Client: A lysine in a loop of my target, Immunity protein 22 from Pseudomonadales, reaches in among the light-chain loops of my antibody Fv.

The target sequence is MPHPRQETLNHPDALDCTVYRPDEQDPDAEEQDLGDAKVLITGAFETPLDWDAHQREDYFGEEDPTHFVTAHIECLAKPATKAFFMAESGDYVAVQASLDEVVMYYVYDHEETDHGRHYVLIRDDEEL

The starting Fv is VH: EVQLVESGPGLVQPSQSLSITCTVSGFPKTPYADHWVRQSPGKGLEWLGVIAYDGEKLYNAAFISRLSITKDNSKSQVFFKMNSLQPNDTAVYYCDRVEYGRPVSDYWGQGTLVTVSA VL: DVLMTQSPLSLPVSLGDQASISCRSSQTLLLSSNINVLEWYLQKPGQSPKLLIYKASNREYGVPDRFSGSGSGTDFTLKISRVEAEDLGVYYCFQGWDDTATFGGGTKLEIK

Folding the sequences together gives this model.
Amino acid sequence: MPHPRQETLNHPDALDCTVYRPDEQDPDAEEQDLGDAKVLITGAFETPLDWDAHQREDYFGEEDPTHFVTAHIECLAKPATKAFFMAESGDYVAVQASLDEVVMYYVYDHEETDHGRHYVLIRDDEEL
Amino acid sequence: EVQLVESGPGLVQPSQSLSITCTVSGFPKTPYADHWVRQSPGKGLEWLGVIAYDGEKLYNAAFISRLSITKDNSKSQVFFKMNSLQPNDTAVYYCDRVEYGRPVSDYWGQGTLVTVSA
Amino acid sequence: DVLMTQSPLSLPVSLGDQASISCRSSQTLLLSSNINVLEWYLQKPGQSPKLLIYKASNREYGVPDRFSGSGSGTDFTLKISRVEAEDLGVYYCFQGWDDTATFGGGTKLEIK
């Protein structure tokens, strides 16, 4: 069976992206460009069935729930090399949605699973 | 806590093969890569190769013709095999796991001495 | 292959001195993302190596702030502002950013 990483890298719907990491010490500093990756957006984020309304409100905060999506992200650098990285909560993902359009996402959450790391991203409509 | 233990033969005759097993305790929480490094007596560190969590491998070009690195994820083991040993292959052999996360974690085994008879 | 050259090979010091160790690579270690993929390791006598510095200047967790890494591209430096007894051993630089990896030849930090 193919490794989950290779399934994402080779997926026909995967999009080119670049991952950026904000400076934790200086929010005015430029984000660090971690490098290029593939992102596969898998659908709308759905909260666990056992959450009550308070848990859902706490999770989404003031963000529009319809902007939350699930995704896989895999960097292009080989895992055997020191150039390898993983996107993490707090990162920005600049997705090449079309030839002329880059769509920004914010990495909200992630979880390690038996099928690799699953991400929850927020589409950032306010960024031009 | 991640711990690595190398298990090897100790003494090897010239022209024979070396097999070392690195057993890793604990389950990885993030993607990782397992490196093999050796150190000849009184000398520096020499990188031999790496196998990553997805099975990708890289080998030191000087060793690629006689080196094989494999793994068994179900047993949490990494296997190092090197053919055609000669006395100058006498060294301490280390396995080293790098786990990619926040922060990056680096774990070394204690090393195993392999002596190739003169 | 990327050649990693360290100097000096041996660095005798008195406790409390500043120490400076150089590492030069035959190829740039600077990625297009402006990250230098260079690491520093310390091997104390009778021990396995231990990571000190990654990405040229970032201290690993638990490494004292008297250790600092600097440099970019092909020229890198590790500095120890005040050498202590537990700092003695052999220091190695290391690169592994592409399809190969290489240790430097090592620098032995020892008491005069």
């Amino acid at each position: 069976m193919p490794h989950p990483r290779q399934e994402t890298l080779n997926h026909p719907d995967a999009l080119d992206c670049t991952v950026y990491r904000p400076d934790e010490q200086d929010p005015d500093a430029e984000e660090q460009d971690l490098g290029d990756a593939k992102v596969l957006i898998t659908g709308a984020f759905e909260t666990p069935l056992d959450w009550d309304a308070h848990q859902r409100e706490d999770y989404f905060g003031e963000e529009d729930p319809t902007h939350f999506v699930t995704a896989h992200i895999e960097c292009l650098a080989k895992p055997a090399t020191k150039a390898f990285f993983m996107a993490e909560s707090g990162d920005y993902v600049a997705v090449q949605a079309s030839l002329d359009e880059v769509v920004m996402y914010y990495v909200y959450d992630h979880e390690e699973t038996d099928h690799g790391r699953h991400y929850v991203l927020i589409r950032d409509d306010e960024e031009l | 806590e991640v711990q690595l233990v190398e298990s090897g033969p100790g003494l090897v005759q010239p022209s024979q093969s070396l097999s070392i097993t690195c057993t890793v305790s604990g389950f990885p929480k993030t993607p990782y890569a397992d490196h093999w490094v050796r150190q000849s007596p009184g000398k520096g560190l020499e990188w031999l190769g790496v196998i990553a969590y997805d099975g990708e491998k890289l080998y030191n070009a000087a060793f690629i013709s006689r080196l094989s690195i494999t793994k068994d994820n179900s047993k949490s083991q990494v296997f190092f095999k090197m053919n055609s040993l000669q006395p100058n292959d006498t060294a301490v052999y280390y396995c080293d796991r790098v786990e990619y996360g926040r922060p990056v974690s680096d774990y070394w085994g204690q090393g195993t001495l392999v002596t190739v008879s003169a | 292959d990327v050649l990693m050259t360290q100097s000096p090979l041996s660095l005798p010091v008195s406790l409390g001195d500043q120490a400076s160790i150089s590492c030069r690579s035959s190829q740039t270690l600077l990625l297009s993302s402006n990250i230098n993929v260079l690491e520093w390791y310390l091997q104390k006598p009778g021990q396995s190596p231990k990571l000190l510095i990654y990405k040229a200047s970032n201290r690993e967790y638990g490494v004292p702030d008297r250790f600092s890494g600097s440099g970019s591209g092909t020229d890198f430096t590790l500095k120890i502002s005040r050498v202590e007894a537990e700092d003695l051993g052999v220091y190695y630089c290391f690169q592994g950013w592409d399809d190969t990896a290489t240790f430097g030849g090592g620098t032995k930090l020892e008491i005069k």

What surrounds that lysine?

Consultant: It is target Lys82, which lies against VL Val37 and VL Phe94 and forms a salt bridge with VL Glu39. All structures and binding effects here are computed predictions, not laboratory measurements. Numbering is sequential along each chain, and residues without VH or VL belong to the target.

Client: What does VH Tyr53 to Thr do, in CDR-H2?

Consultant: It is predicted to impair binding relative to the start. The tyrosine lies against target His3, Pro79 and Phe84, whereas the threonine variant has no reliable pose. A short, branched side chain probably cannot cover the surface that a ring does.

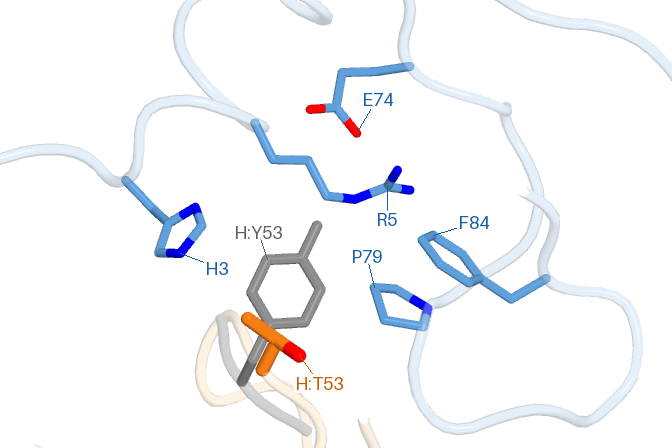
VH Tyr53 to Thr, overlaid on the earlier pose near target His3, Pro79 and Phe84, with the old side chain gray, the new orange and the target blue. Each close-up shows one of several predicted models, with close polar atoms joined by dashes; the text goes by what most predictions agree on, which may be fewer bonds.

Client: And VH Pro103 to Arg, in CDR-H3?

Consultant: That is predicted to be advantageous, and it becomes the best design so far. Proline makes no consistent contact, while arginine forms a salt bridge with target Glu24. Neighbouring VH Arg102 gains a backbone hydrogen bond to Arg21. Charge pairing is a plausible cause, though removing proline may also free the loop.

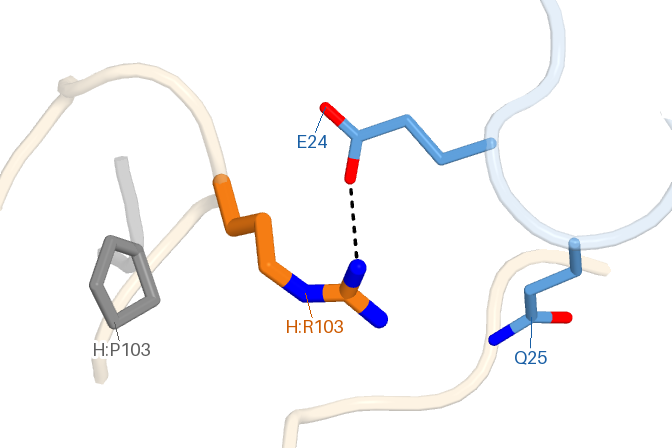
VH Pro103 to Arg, with target Glu24 and Gln25.

Client: With that arginine in place, what about VH Tyr53 to Phe?

Consultant: It is predicted to be tolerated, with no clear change, and is not kept. Phenylalanine meets the same His3, Pro79 and Phe84, although VH Pro31 loses contact with Phe84 and VH Glu56 with Lys78. Given the threonine result, the ring seems to matter more than the hydroxyl.

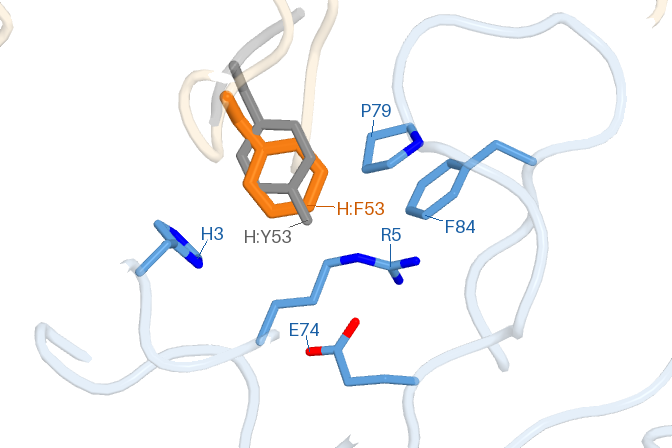
VH Tyr53 to Phe, with target His3, Pro79 and Phe84.

Client: How does VL Arg59 to Leu fare, in CDR-L2?

Consultant: It scores level with the best design so far, so arginine stays. Neither side chain touches the target consistently, which probably explains why losing the charge matters so little.

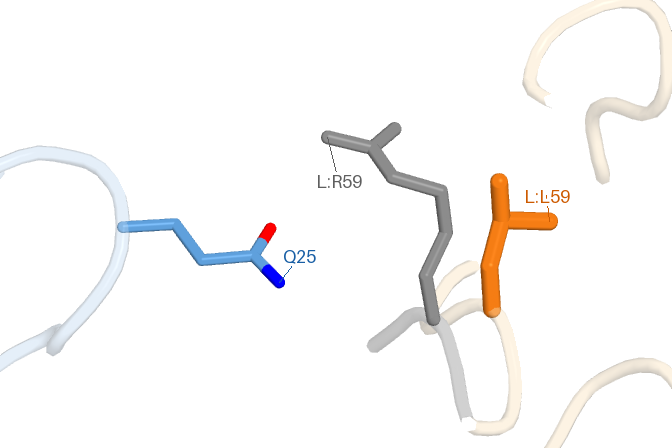
VL Arg59 to Leu, with target Gln25.

Client: What about VL Val37 to Asp, in CDR-L1?

Consultant: The mutation is predicted to be damaging and is dropped. Valine rests against target Lys82 and Ala83, but aspartate only grazes them. Some contacts appear elsewhere, yet the backbone hydrogen bond between VL Gly96 and Lys82 disappears. An acid near a lysine sounds attractive, but much of a lysine side chain is hydrocarbon, and this spot seems to suit a nonpolar partner.

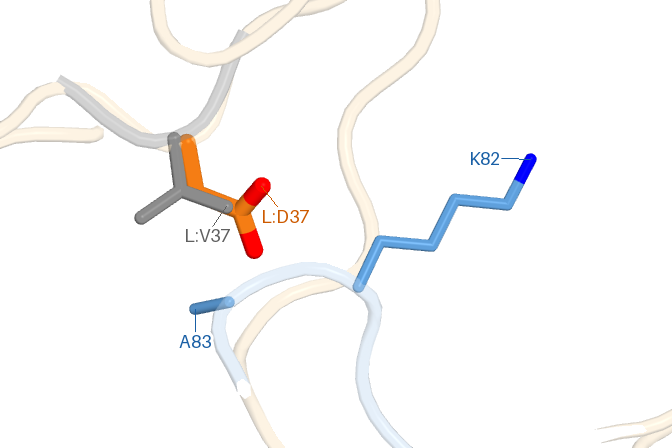
VL Val37 to Asp, with the old binder overlaid on the new pose, near target Lys82 and Ala83.

Client: Suppose VH Ala33 to Val, in CDR-H1, comes with VH Leu58 to Gln, in CDR-H2?

Consultant: The pair is predicted to impair binding, and neither is kept. Valine makes fuller contact with target Pro79 than alanine does, and glutamine meets Ala80 as leucine does. However, VH Pro31 loses Phe84 and VH Ala52 loses Ala80. Added bulk may shift the loop, or glutamine may be too polar for a methyl group; this variant cannot separate the two.

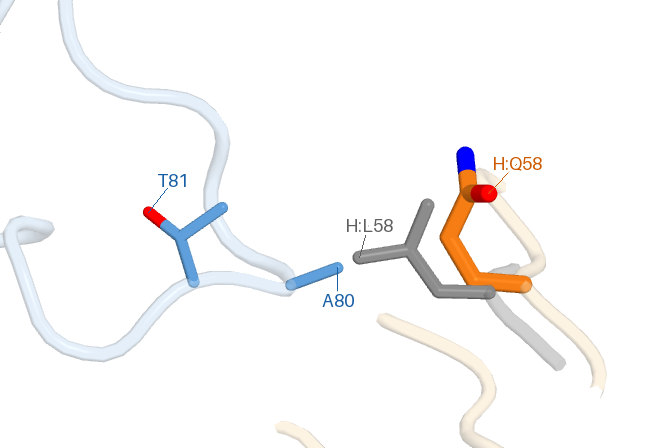
VH Leu58 to Gln, with target Ala80 and Thr81.

Client: What happens with VL Trp97 to Ala, in CDR-L3?

Consultant: It is predicted to improve binding and joins VH Arg103 in the best design so far. Both side chains only brush target Thr81 and Ala83, so the contacts do not explain the gain. They do suggest that the large ring contributes little to the interface.

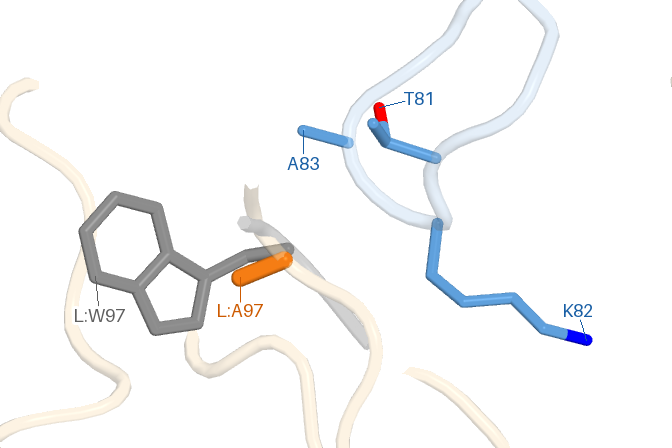
VL Trp97 to Ala, with target Thr81, Lys82 and Ala83.

Client: And VH Tyr53 to Trp together with VH Asp54 to Arg?

Consultant: This variant scores far below the best design so far and is discarded. Beforehand, both residues touch target His3 and Pro79, the tyrosine reaches Phe84, and the aspartate forms a salt bridge with Arg5. Afterwards, no dependable pose emerges. Arginine facing Arg5 would turn attraction into repulsion, and tryptophan may be too large, but neither can be blamed alone.

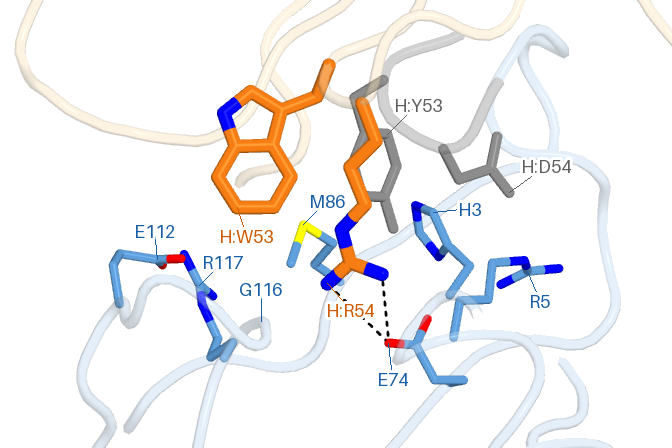
VH Tyr53 to Trp and VH Asp54 to Arg, with target His3, Arg5 and Glu74.

Client: What does VH Tyr53 to Phe do now that VL Ala97 is present?

Consultant: Again it is predicted to be tolerated without a clear gain, so tyrosine remains. The ring still meets His3, Pro79 and Phe84. VH Tyr100 gains a hydrogen bond to the Pro79 backbone, while VH Pro31 loses Phe84. The hydroxyl looks dispensable in both backgrounds.

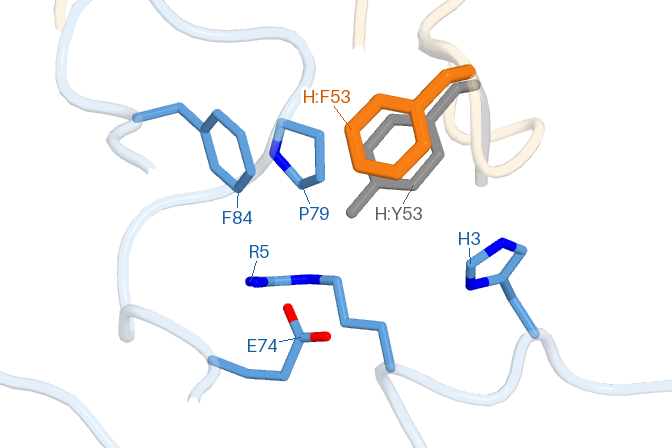
VH Tyr53 to Phe, with target His3, Arg5, Pro79 and Phe84.

Client: How about VH Ala52 to Ile with VL Glu39 to Lys?

Consultant: Together they are predicted to be severely damaging, and both are dropped. The alanine fits against target Pro79 and Ala80, and the glutamate pairs with Lys82; the variant has no trustworthy pose. Isoleucine could crowd the loop, and the new lysine would face another positive charge. Either or both could account for the result.

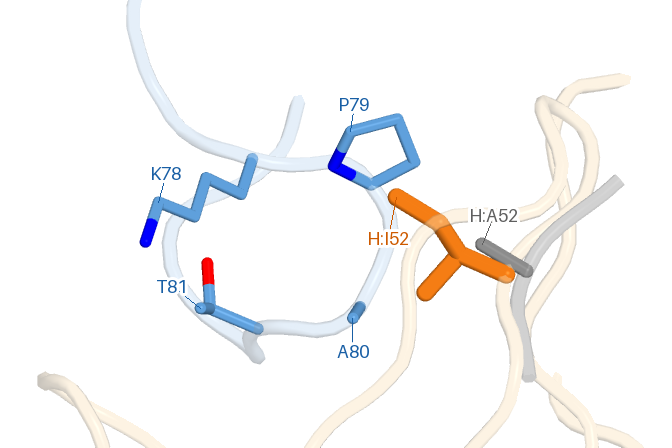
VH Ala52 to Ile, overlaid on the earlier pose near target Pro79 and Ala80.

Client: What about VH Val50 to Leu, in CDR-H2?

Consultant: It is predicted to impair binding greatly, so valine stays. Leucine still touches target Ala80, but VH Ala52 and VH Glu56 no longer do, and VL Leu31 loses Ala83. New contacts with Lys82, Pro79 and Arg21 evidently do not compensate. The longer side chain probably pushes Ala80 out of a snug seat, so even a conservative mutation can be costly.

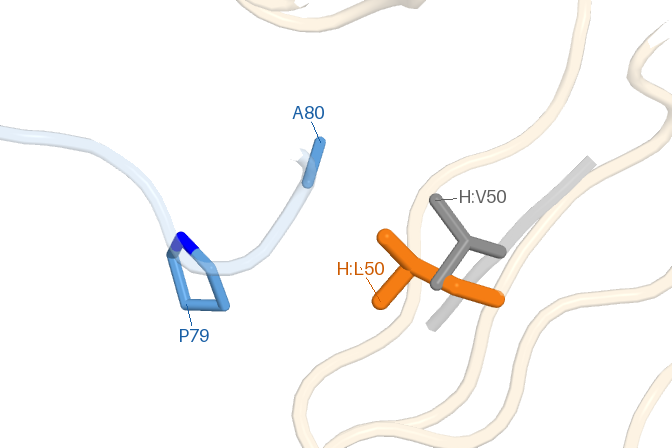
VH Val50 to Leu, with target Pro79 and Ala80.

Client: And VH Tyr100 to Lys, in CDR-H3?

Consultant: It scores below the best design so far and is not kept. Like tyrosine, lysine hydrogen-bonds to the backbone of target Thr81 and touches Phe84, while VH Pro31 loses Phe84. Those contacts hardly explain the drop. A flexible chain may cover Phe84 less well than a ring, and it brings positive charge near Lys82.

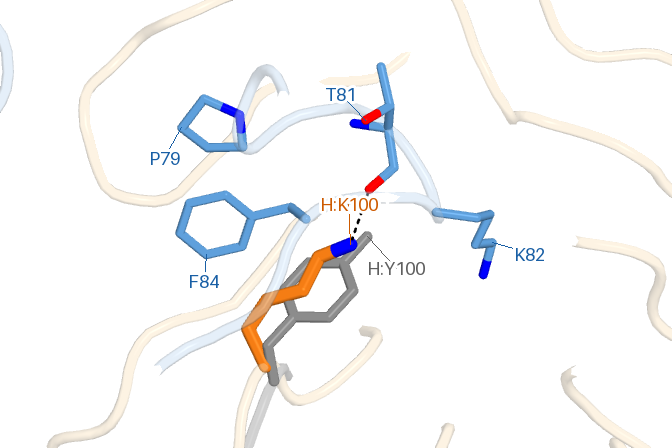
VH Tyr100 to Lys, with target Thr81, Lys82 and Phe84.

Client: What comes of VL Ser32 to Thr, in CDR-L1, with VL Asp98 to Tyr, in CDR-L3?

Consultant: The pair is predicted to be advantageous, and both enter the best design so far. Serine has no consistent contact, but threonine sits against target Asp33 and hydrogen-bonds to its backbone. VL Ser33 gains hydrogen bonds to Asp33, and VL Asn34 to the Glu31 backbone, although contacts with Ala83 and Leu34 go. VH Arg102 also no longer lies close to the like-charged Arg21. At VL position 98, either side chain only skims Thr81. The contacts point towards CDR-L1, but neither mutation is isolated.

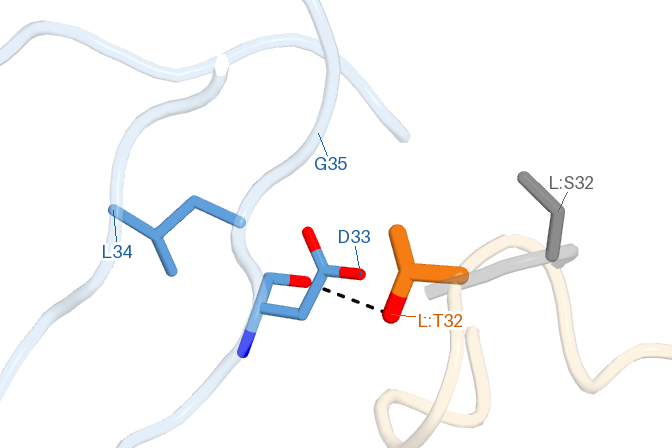
VL Ser32 to Thr, with target Asp33, Leu34 and Gly35.

Client: From there, what about VH Asp54 to Glu with VH Tyr100 to Phe?

Consultant: They are predicted to be tolerated, bring no clear gain and are left out. Glutamate keeps the salt bridge with target Arg5 and touches Pro79 instead of His3, which VH Tyr53 also loses. Phenylalanine stays against Phe84 but cannot make the hydrogen bond to Thr81. Retaining the acid and the ring appears sufficient.

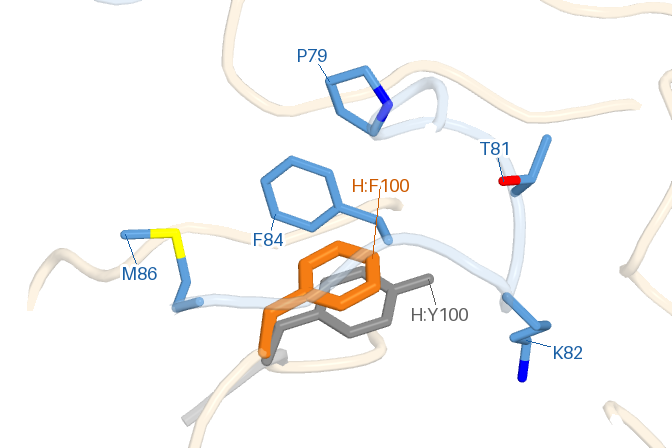
VH Tyr100 to Phe, with target Thr81, Lys82 and Phe84.

Client: And VH Tyr100 to His?

Consultant: It scores about the same as the best design so far, so tyrosine stays. Histidine keeps the Phe84 contact without the Thr81 bond. Elsewhere, VH Asp54 loses its salt bridge with Arg5, and VH Arg102 approaches Arg21. Since lysine keeps the Thr81 bond yet scores lower, a flat ring seems more valuable here than that bond.

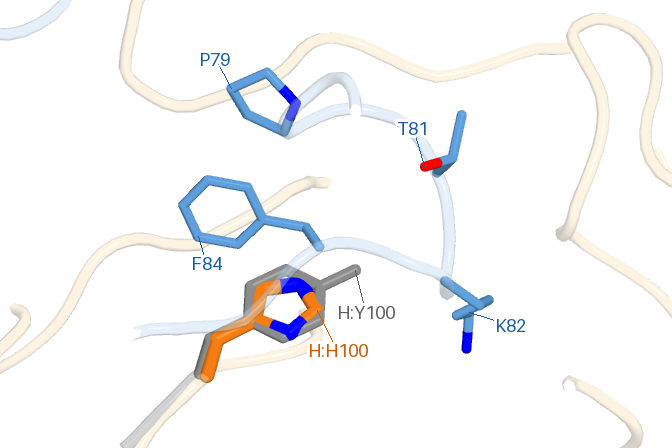
VH Tyr100 to His, with target Pro79, Thr81 and Phe84.

Client: What about VH Asp34 to Val, in CDR-H1, with VL Val37 to Ile?

Consultant: This variant is predicted to be damaging and is set aside. Neither residue at VH position 34 contacts the target consistently, while isoleucine keeps Lys82 but loses Ala83. Several contacts rearrange, and VH Arg102 loses its salt bridge with Glu24. Isoleucine may fit less well, or the aspartate may support the Fv's own structure; their effects cannot be separated.

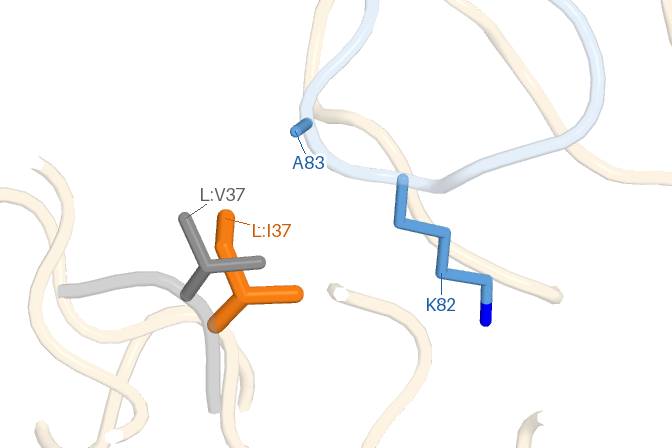
VL Val37 to Ile, with target Lys82 and Ala83.

Client: Which design is best overall?

Consultant: The one carrying VH Pro103 to Arg, VL Trp97 to Ala, VL Ser32 to Thr and VL Asp98 to Tyr. Its predicted binding is far better than the start's, with a confidently modelled interface.

Its sequence is VH: EVQLVESGPGLVQPSQSLSITCTVSGFPKTPYADHWVRQSPGKGLEWLGVIAYDGEKLYNAAFISRLSITKDNSKSQVFFKMNSLQPNDTAVYYCDRVEYGRRVSDYWGQGTLVTVSA VL: DVLMTQSPLSLPVSLGDQASISCRSSQTLLLTSNINVLEWYLQKPGQSPKLLIYKASNREYGVPDRFSGSGSGTDFTLKISRVEAEDLGVYYCFQGAYDTATFGGGTKLEIK

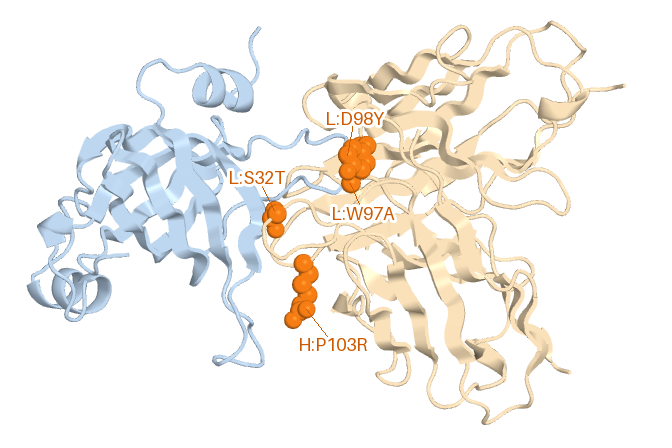
The whole final complex, with the target pale blue, the binder pale orange and the mutated side chains as orange spheres.

Client: So what does this target want from a binder?

Consultant: The predictions favor a close fit around its loop from Lys78 to Phe84. Lys82 takes an acid at VL Glu39, nonpolar walls from VL Val37 and VL Phe94, and a backbone bond from VL Gly96. Pro79 and Ala80 suit compact side chains such as VH Val50 and VH Ala52. Rings are favored at VH position 53, against His3 and Pro79, and VH position 100, against Phe84, with hydroxyls optional.

Around that core, Arg5 pairs with an acid at VH position 54, and the backbone near Asp33 suits small hydrogen-bonding residues in CDR-L1. Arginine is favored at VH position 103, although in the final model it is VH Arg102 that pairs with Glu24, and alanine is preferred to tryptophan at VL position 97. The predictions argue against added bulk around Ala80, an acid at VL position 37, and the loss of either ring. Positive charge facing Lys82 or Arg5 also looks unfavorable, though those charge reversals appear only alongside other mutations.